A shallow protein surface is a difficult thing to grip. Oily side chains offer a binder something to bury, but the backbone groups and charged residues among them are comfortable in water, and covering them costs energy unless they find new partners. The surface in question here, a mixture of strands and loops, belongs to the LexA repressor from Verrucomicrobiota. The binder was a 63-residue miniprotein. All structures and outcomes below came from a structural model, so they are plausible predictions that no experiment has checked.

The target sequence: MRILHFIESYLQRHRRPPTVREIQHGCGFRSPRAVSYQLERLEAMGSISRQKNSRGILLQKQVEEGFPIPFFPAIPAGPPILMQEPDAGSVRLTPESLGIADRSACFAVRVRGSSMVGAGILDGDLALIEKRPFQEGQIVAALIDGECTLKRLVLDPADGFVLRSENPAFADLRPVRDLTIQGVLVAVVRKVI

The starting binder: MEMESITAKDGVATFIGVRKSPDGDPDDDEYLEYTADATGMTPEDFNAAFKEALALMKELDAQ

Modelled complex:
Amino acid sequence: MRILHFIESYLQRHRRPPTVREIQHGCGFRSPRAVSYQLERLEAMGSISRQKNSRGILLQKQVEEGFPIPFFPAIPAGPPILMQEPDAGSVRLTPESLGIADRSACFAVRVRGSSMVGAGILDGDLALIEKRPFQEGQIVAALIDGECTLKRLVLDPADGFVLRSENPAFADLRPVRDLTIQGVLVAVVRKVI
Amino acid sequence: MEMESITAKDGVATFIGVRKSPDGDPDDDEYLEYTADATGMTPEDFNAAFKEALALMKELDAQ
Repeated sequence: MRILHFIESYLQRHRRPPTVREIQHGCGFRSPRAVSYQLERLEAMGSISRQKNSRGILLQKQVEEGFPIPFFPAIPAGPPILMQEPDAGSVRLTPESLGIADRSACFAVRVRGSSMVGAGILDGDLALIEKRPFQEGQIVAALIDGECTLKRLVLDPADGFVLRSENPAFADLRPVRDLTIQGVLVAVVRKVI
Repeated sequence: MEMESITAKDGVATFIGVRKSPDGDPDDDEYLEYTADATGMTPEDFNAAFKEALALMKELDAQ
């Protein structure tokens, strides 16, 4: 069995790349070193690329096609992973451009309006959100008193935690009843041509 | 330790902090939960609770 076909089949069944040990056993190699040698050759040929972890193999096809991220027309009210309904759909993204720490914790939303134009985020942009720990100064997807929006987390010494639009025409929001931070904006995708 | 979750609902404000493990295994992550009574909470009260949660996270980091 060719290594490349094994990797493709494994990805299809398991939705993650195989380890060197799994390739060794699946393809009948006598040692992990023999597998690593073949992987080096495949990488040199451009058929795969490798990252620094035990499941870091990426097929060139996978890089070109990207990976699916659940798509929502608006920021979801609950956990995005639990909202995998048929009408939610998905988008496919290339991994090398995104800097995403956890692909399984990501979702995409369409930006509506102009509240974030000062941060270079325009109406119609695809905003990529990752559920991960956040800090002041980051842009977050927030559900505030029933409204879903992108805002910058700001700590105001006098008034405390504030959710700020990046547009002077919009007032700051201060949560008073209901707040859920859905995740951190990690990328914006815009088709300009 | 970083803030992972901020929720305010039904009169309860909940702040969850996390310290990610160096090896990236989520089973080894450390969590802190701080809750506060949010009934009738003003923005100033929410900020005070937020600052208290941050202070507790910083104190636990020092241990």

Each variant was built from the working design, meaning the best one so far, and compared with it. Substitutions always refer to the binder.

The first variant, E2R/T7G, changed two residues in the binder's first strand. The starting design could not be placed on LexA with confidence, so neither Glu2 nor Thr7 had known partners. The variant was predicted to bind worse, and its placement was also uncertain. Glycine tends to destabilize strands, but no contacts were available to support that explanation.

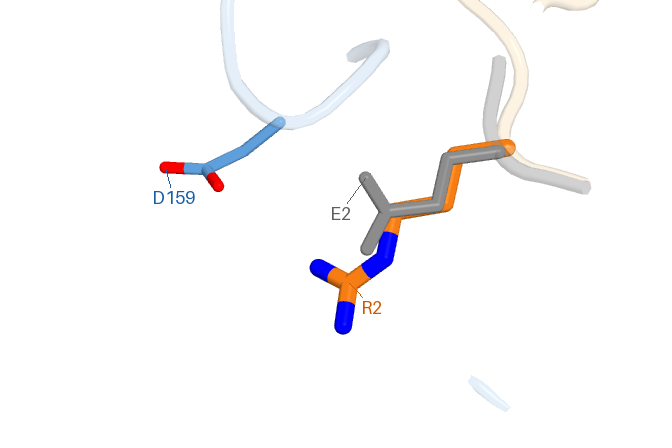
E2R near the target's Asp159, with the old binder overlaid on the new pose; in the close-ups, old side chains are gray, new ones orange and target residues blue. Each close-up shows one of several predicted models, with close polar atoms joined by dashes; the text follows the consensus of the predictions, so the two can differ.

I6V/N47E shortened Ile6 in the same strand and put an acid in place of Asn47 in the helix, again at positions without defined contacts. The calculation disfavored the pair. No reliable binding mode appeared, leaving the cause open.

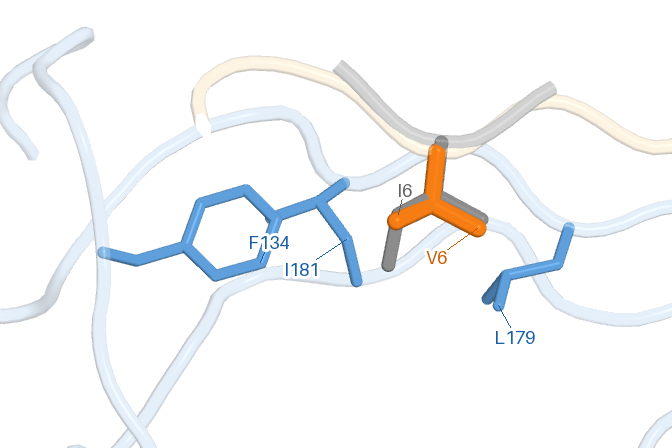
I6V with the target's Phe134, Leu179 and Ile181, the old binder overlaid on the new pose.

M3L/V18R replaced Met3 with a branched side chain and Val18, in the second strand, with a long cationic one. Neither original residue had an established partner. Predicted affinity decreased, and the binder still had no settled position from which to read a reason.

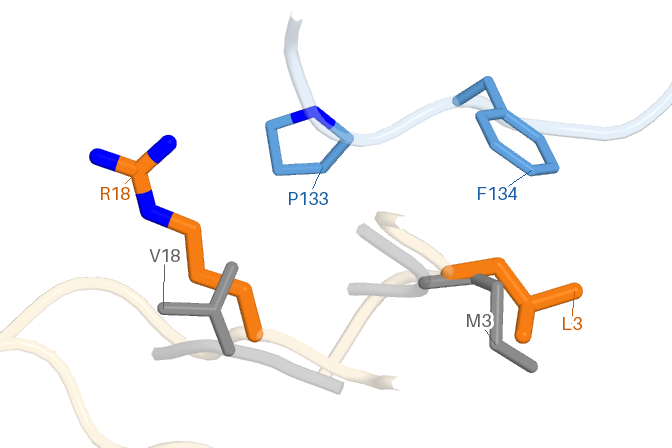
M3L and V18R beside the target's Pro133 and Phe134.

E2L/M3I placed two branched hydrophobic residues at the start of the first strand, where the contacts of Glu2 and Met3 remained unknown. The change was predicted to be roughly neutral. This extra greasiness did not produce a trustworthy pose.

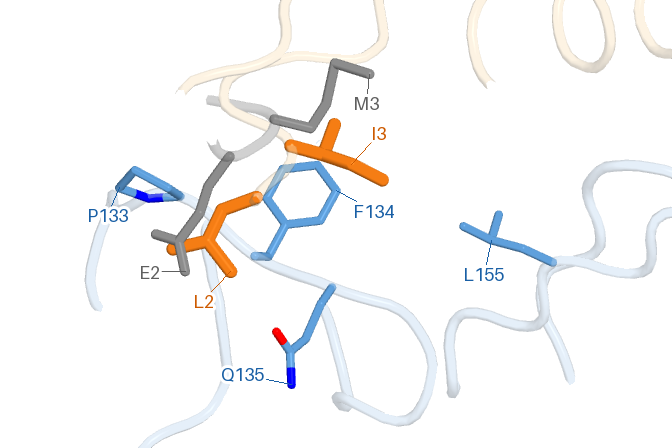
M3I and E2L with the target's Pro133, Phe134, Gln135 and Leu155.

E4M/M41Y removed the charge of Glu4 in the first strand and made Met41, in a loop, aromatic. Neither had an assignable contact. Predicted binding stayed about the same and the placement stayed uncertain, so the starting sequence remained the working design.

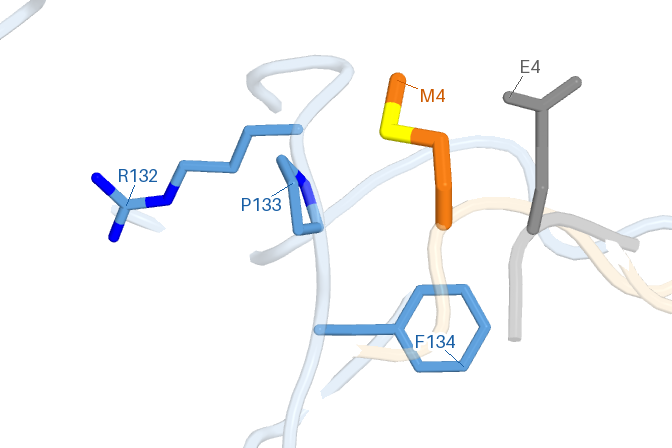
E4M near the target's Arg132, Pro133 and Phe134.

M3F returned to Met3, still without a known partner, and exchanged its flexible chain for a ring. This variant was predicted to bind far better and became the working design. The binder now had a confident pose, in which Phe3 lay against the target's Phe134 and the two residues shared a backbone hydrogen bond. A broad, rigid ring probably helped hold the strand where that bond could form. Leucine and isoleucine had not achieved this, although each had been tested alongside another substitution.

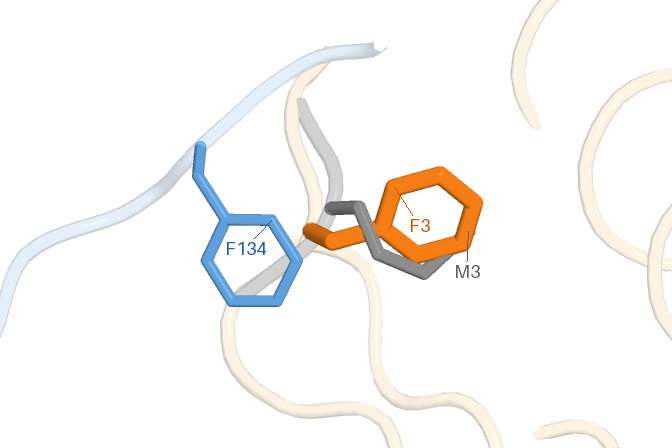
M3F and the target's Phe134, with the old binder overlaid on the new pose.

A8L enlarged a residue farther along the first strand. Ala8 touched the target's Leu179 and formed a backbone hydrogen bond with it. The substitution was a predicted gain and was carried forward. Leu8 kept that bond while reaching across the target's whole stretch from Pro175 to Leu179, suggesting that it covered surface a methyl group had left bare. Elsewhere, the binder's Ile6, Phe50 and Lys51 gained contacts with the target's Phe161, Gly160 and Pro157 backbone, respectively, while Asn47 stopped packing against Phe161.

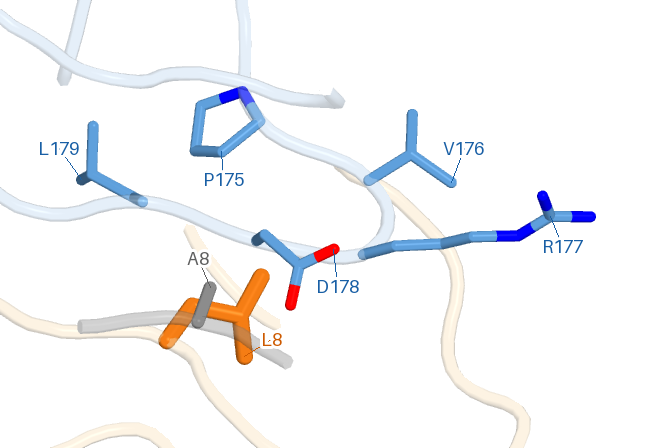
A8L alongside the target's Pro175, Val176, Arg177, Asp178 and Leu179.

V18M/F46W enlarged two interface residues. Val18 rested on the target's Pro133, and Phe46, in the helix, sat against the target's Phe161, Pro175 and Leu179. The pair was predicted to be harmful. Both new side chains kept the same partners, but the binder's Ile6 lost touch with the target's Phe161, and Phe50 with Gly160. The extra bulk may have pushed neighboring residues away, though either substitution could have been responsible.

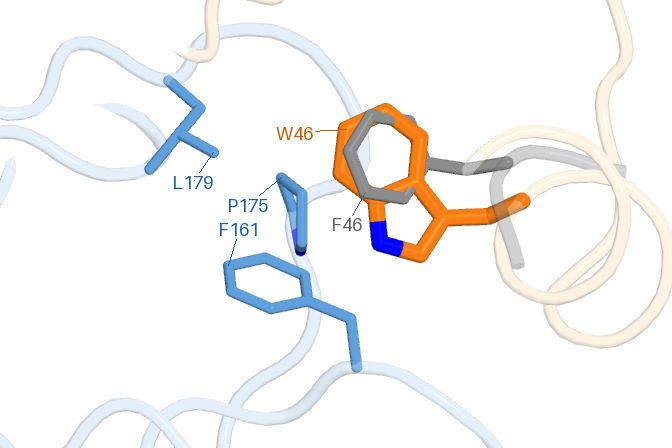
F46W among the target's Phe161, Pro175 and Leu179.

N47L swapped an amide in the helix for a hydrocarbon of similar size. Asn47 lay against the target's Gly160 and hydrogen-bonded to the backbone of Phe161. Predicted affinity fell sharply. Leu47 touched the target's Leu155 and Gly160, but the hydrogen bond was gone, as were the contact of Phe50 with Gly160 and the bond from Lys51 to the Pro157 backbone. The amide had probably both satisfied a polar backbone group and positioned the helix, and added nonpolar contact could not replace it.

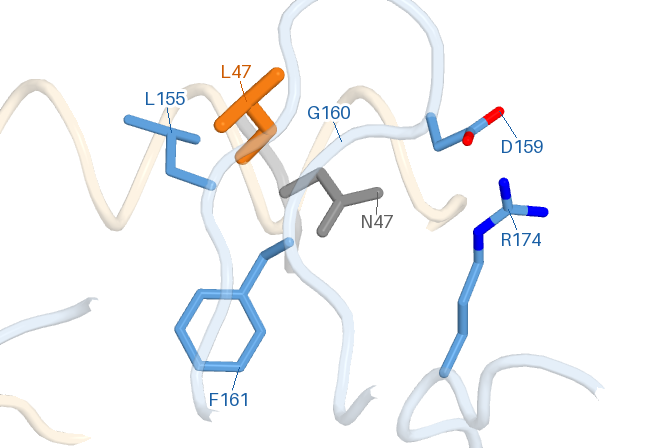
N47L with the target's Leu155, Asp159, Gly160, Phe161 and Arg174.

I6W/F46W introduced tryptophan in both strand and helix. Ile6 touched the target's Phe134 and Phe161, and Phe46 still met Phe161, Pro175 and Leu179. The result was a large predicted loss, and the binder could no longer be placed reliably. Because both positions adjoined the target's Phe161, crowding was a reasonable explanation. Trp46 had now appeared in two disfavored variants, but never alone.

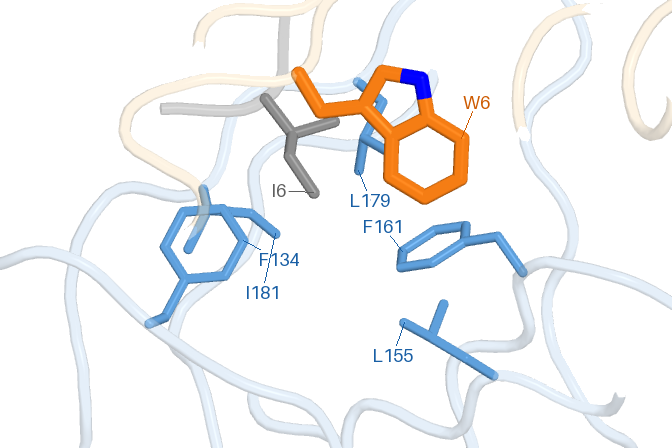
I6W with the target's Phe134, Leu155, Phe161, Leu179 and Ile181.

D28Y/F50A added a ring in a loop and removed one from the helix. Asp28 only grazed the target's Arg21, whereas Phe50 pressed against Leu155, Gly160 and Phe161. The calculation favored this variant, which became the working design. Tyr28 lay against Arg21, and Ala50 just brushed Leu155 and Phe161. The binder's Lys51 gained contact with the target's Gly160 while losing its bond to Pro157, and Leu54 gained contact with Leu155. A smaller residue may have let the helix settle differently, but the tyrosine could also have accounted for the benefit.

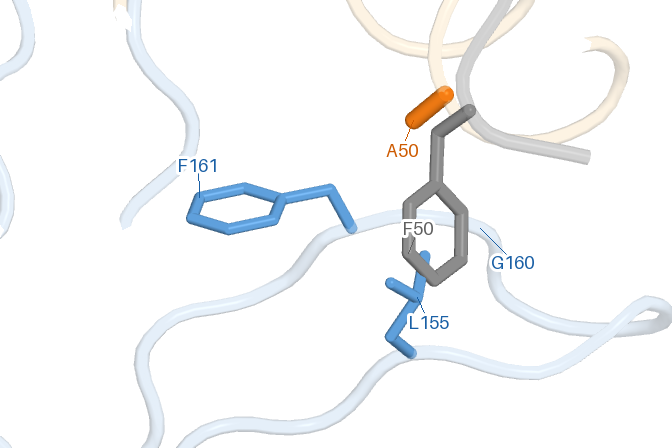
F50A facing the target's Leu155, Gly160 and Phe161.

E52K/L54R put two positive charges on the helix. Glu52 had no persistent partner, while Leu54 touched the target's Leu155, Asp156 and Pro157. The variant was predicted to bind better, and both substitutions were kept. Arg54 formed a salt bridge with the target's Glu136, while Lys52 stayed unengaged. Ala50 now sat more firmly against the target's Leu155, and Lys51 lay against Pro157 and regained the bond to its backbone. In exchange, the binder's Asp25 lost a salt bridge to the target's Arg21, Met41 left Arg177, and Asn47 lost a bond to the Asp159 backbone. The new salt bridge was the most direct explanation, although Lys52 might have helped by making the binder less negative near an acidic patch.

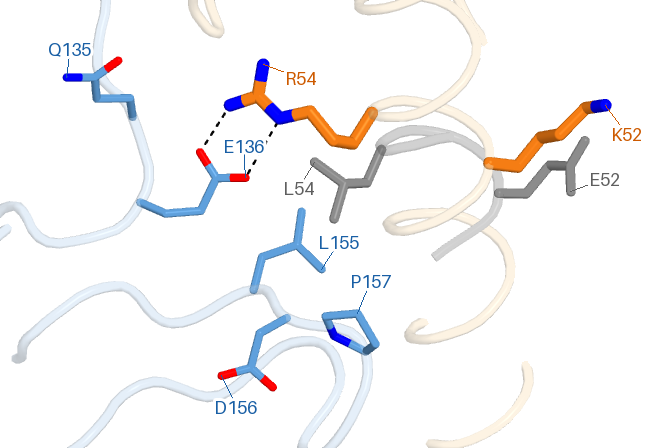
L54R and E52K with the target's Gln135, Glu136, Leu155, Asp156 and Pro157.

F3E/A50V altered both strand and helix. Phe3 touched the target's Phe134 and Leu155 and shared a backbone bond with Phe134, while Ala50 fitted against Leu155 and Phe161. Predicted binding was far worse, and no dependable pose remained. Putting a charge where a ring had met nonpolar residues was the likelier cause, given the effect of M3F alone. Valine, which suits helices less well than alanine, could have added to the damage.

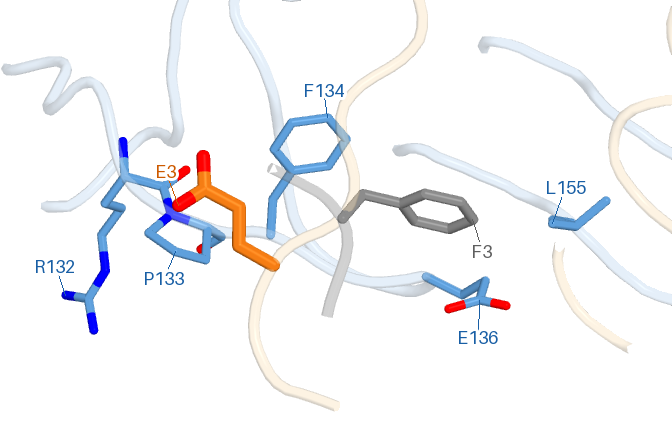
F3E with the target's Arg132, Pro133, Phe134, Glu136 and Leu155, the variant overlaid on the earlier design's pose.

S5W put a large ring in the first strand, where Ser5 made only glancing contact with the target's Phe134. It was predicted to be very harmful, and the binder's placement again became uncertain. So light a contact did not explain the loss, but tryptophan may simply not have fitted where the strand approached the target.

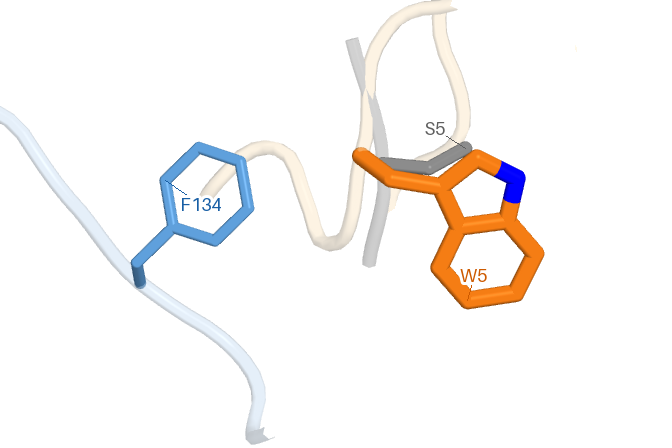
S5W beside the target's Phe134, the variant overlaid on the earlier design's pose.

L8A/A50F restored two starting residues. Leu8 covered the target's Pro175 through Leu179, and Ala50 met Leu155 and Phe161. The calculation strongly disfavored the pair. Ala8 retained only its backbone bond to Leu179. Phe50 touched the target's Glu136, Leu155 and Phe161, and Asn47 recovered its bond to Asp159, but Phe3 left Leu155 and Lys51 lost its hold on Pro157. Losing Leu8 probably mattered, since it had been helpful alone, and the ring at position 50 may also have displaced its neighbors.

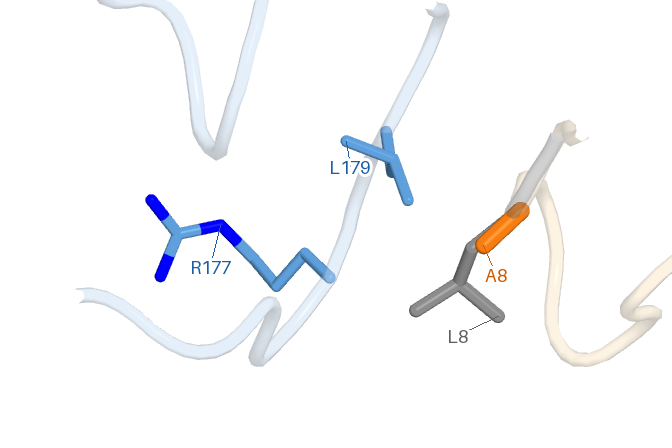
L8A with the target's Arg177 and Leu179, the old binder overlaid on the new pose.

The best design overall therefore carried M3F/A8L/D28Y/F50A/E52K/L54R. It had a confidently modelled interface and was predicted to bind far better than the start.

Its sequence: MEFESITLKDGVATFIGVRKSPDGDPDYDEYLEYTADATGMTPEDFNAAAKKARALMKELDAQ

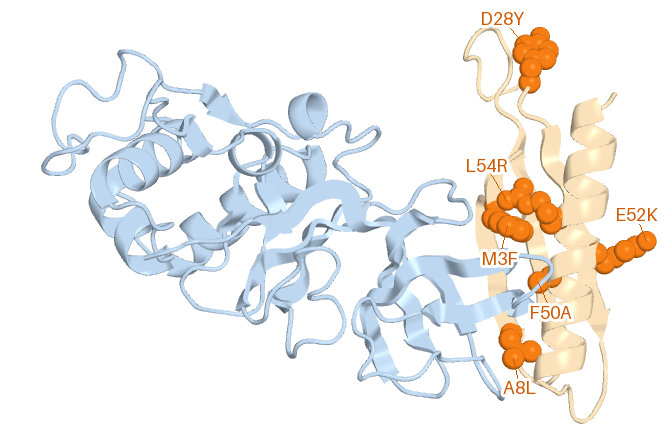
The whole final complex, with the target pale blue, the binder pale orange and side chains that differ from the start shown as orange spheres.

For this site, the predictions favor a binder strand that makes backbone hydrogen bonds to the target's Phe134 and Leu179, supported by well-fitted nonpolar side chains. The clearest preferences are an aromatic ring at binder position 3, against Phe134 and Leu155, and a leucine at position 8, along Pro175 to Leu179. The binder's Ile6 and Phe46 cover the target's Phe161, with Glu2 and Val18 against Pro133 and Pro43 against Arg174 around the rim.

In the helix, the predictions favor an asparagine at position 47 that can bond to the target's Phe161 backbone, and the best design also has Lys51 bonding to the Pro157 backbone. A small residue at position 50 and an arginine at 54 facing the target's Glu136 appear to suit the site too, though neither was tested alone. The calculations argue against leucine at 47 and tryptophan at 5 and, on evidence from paired substitutions, against an acid at 3 or tryptophan at 6 or 46.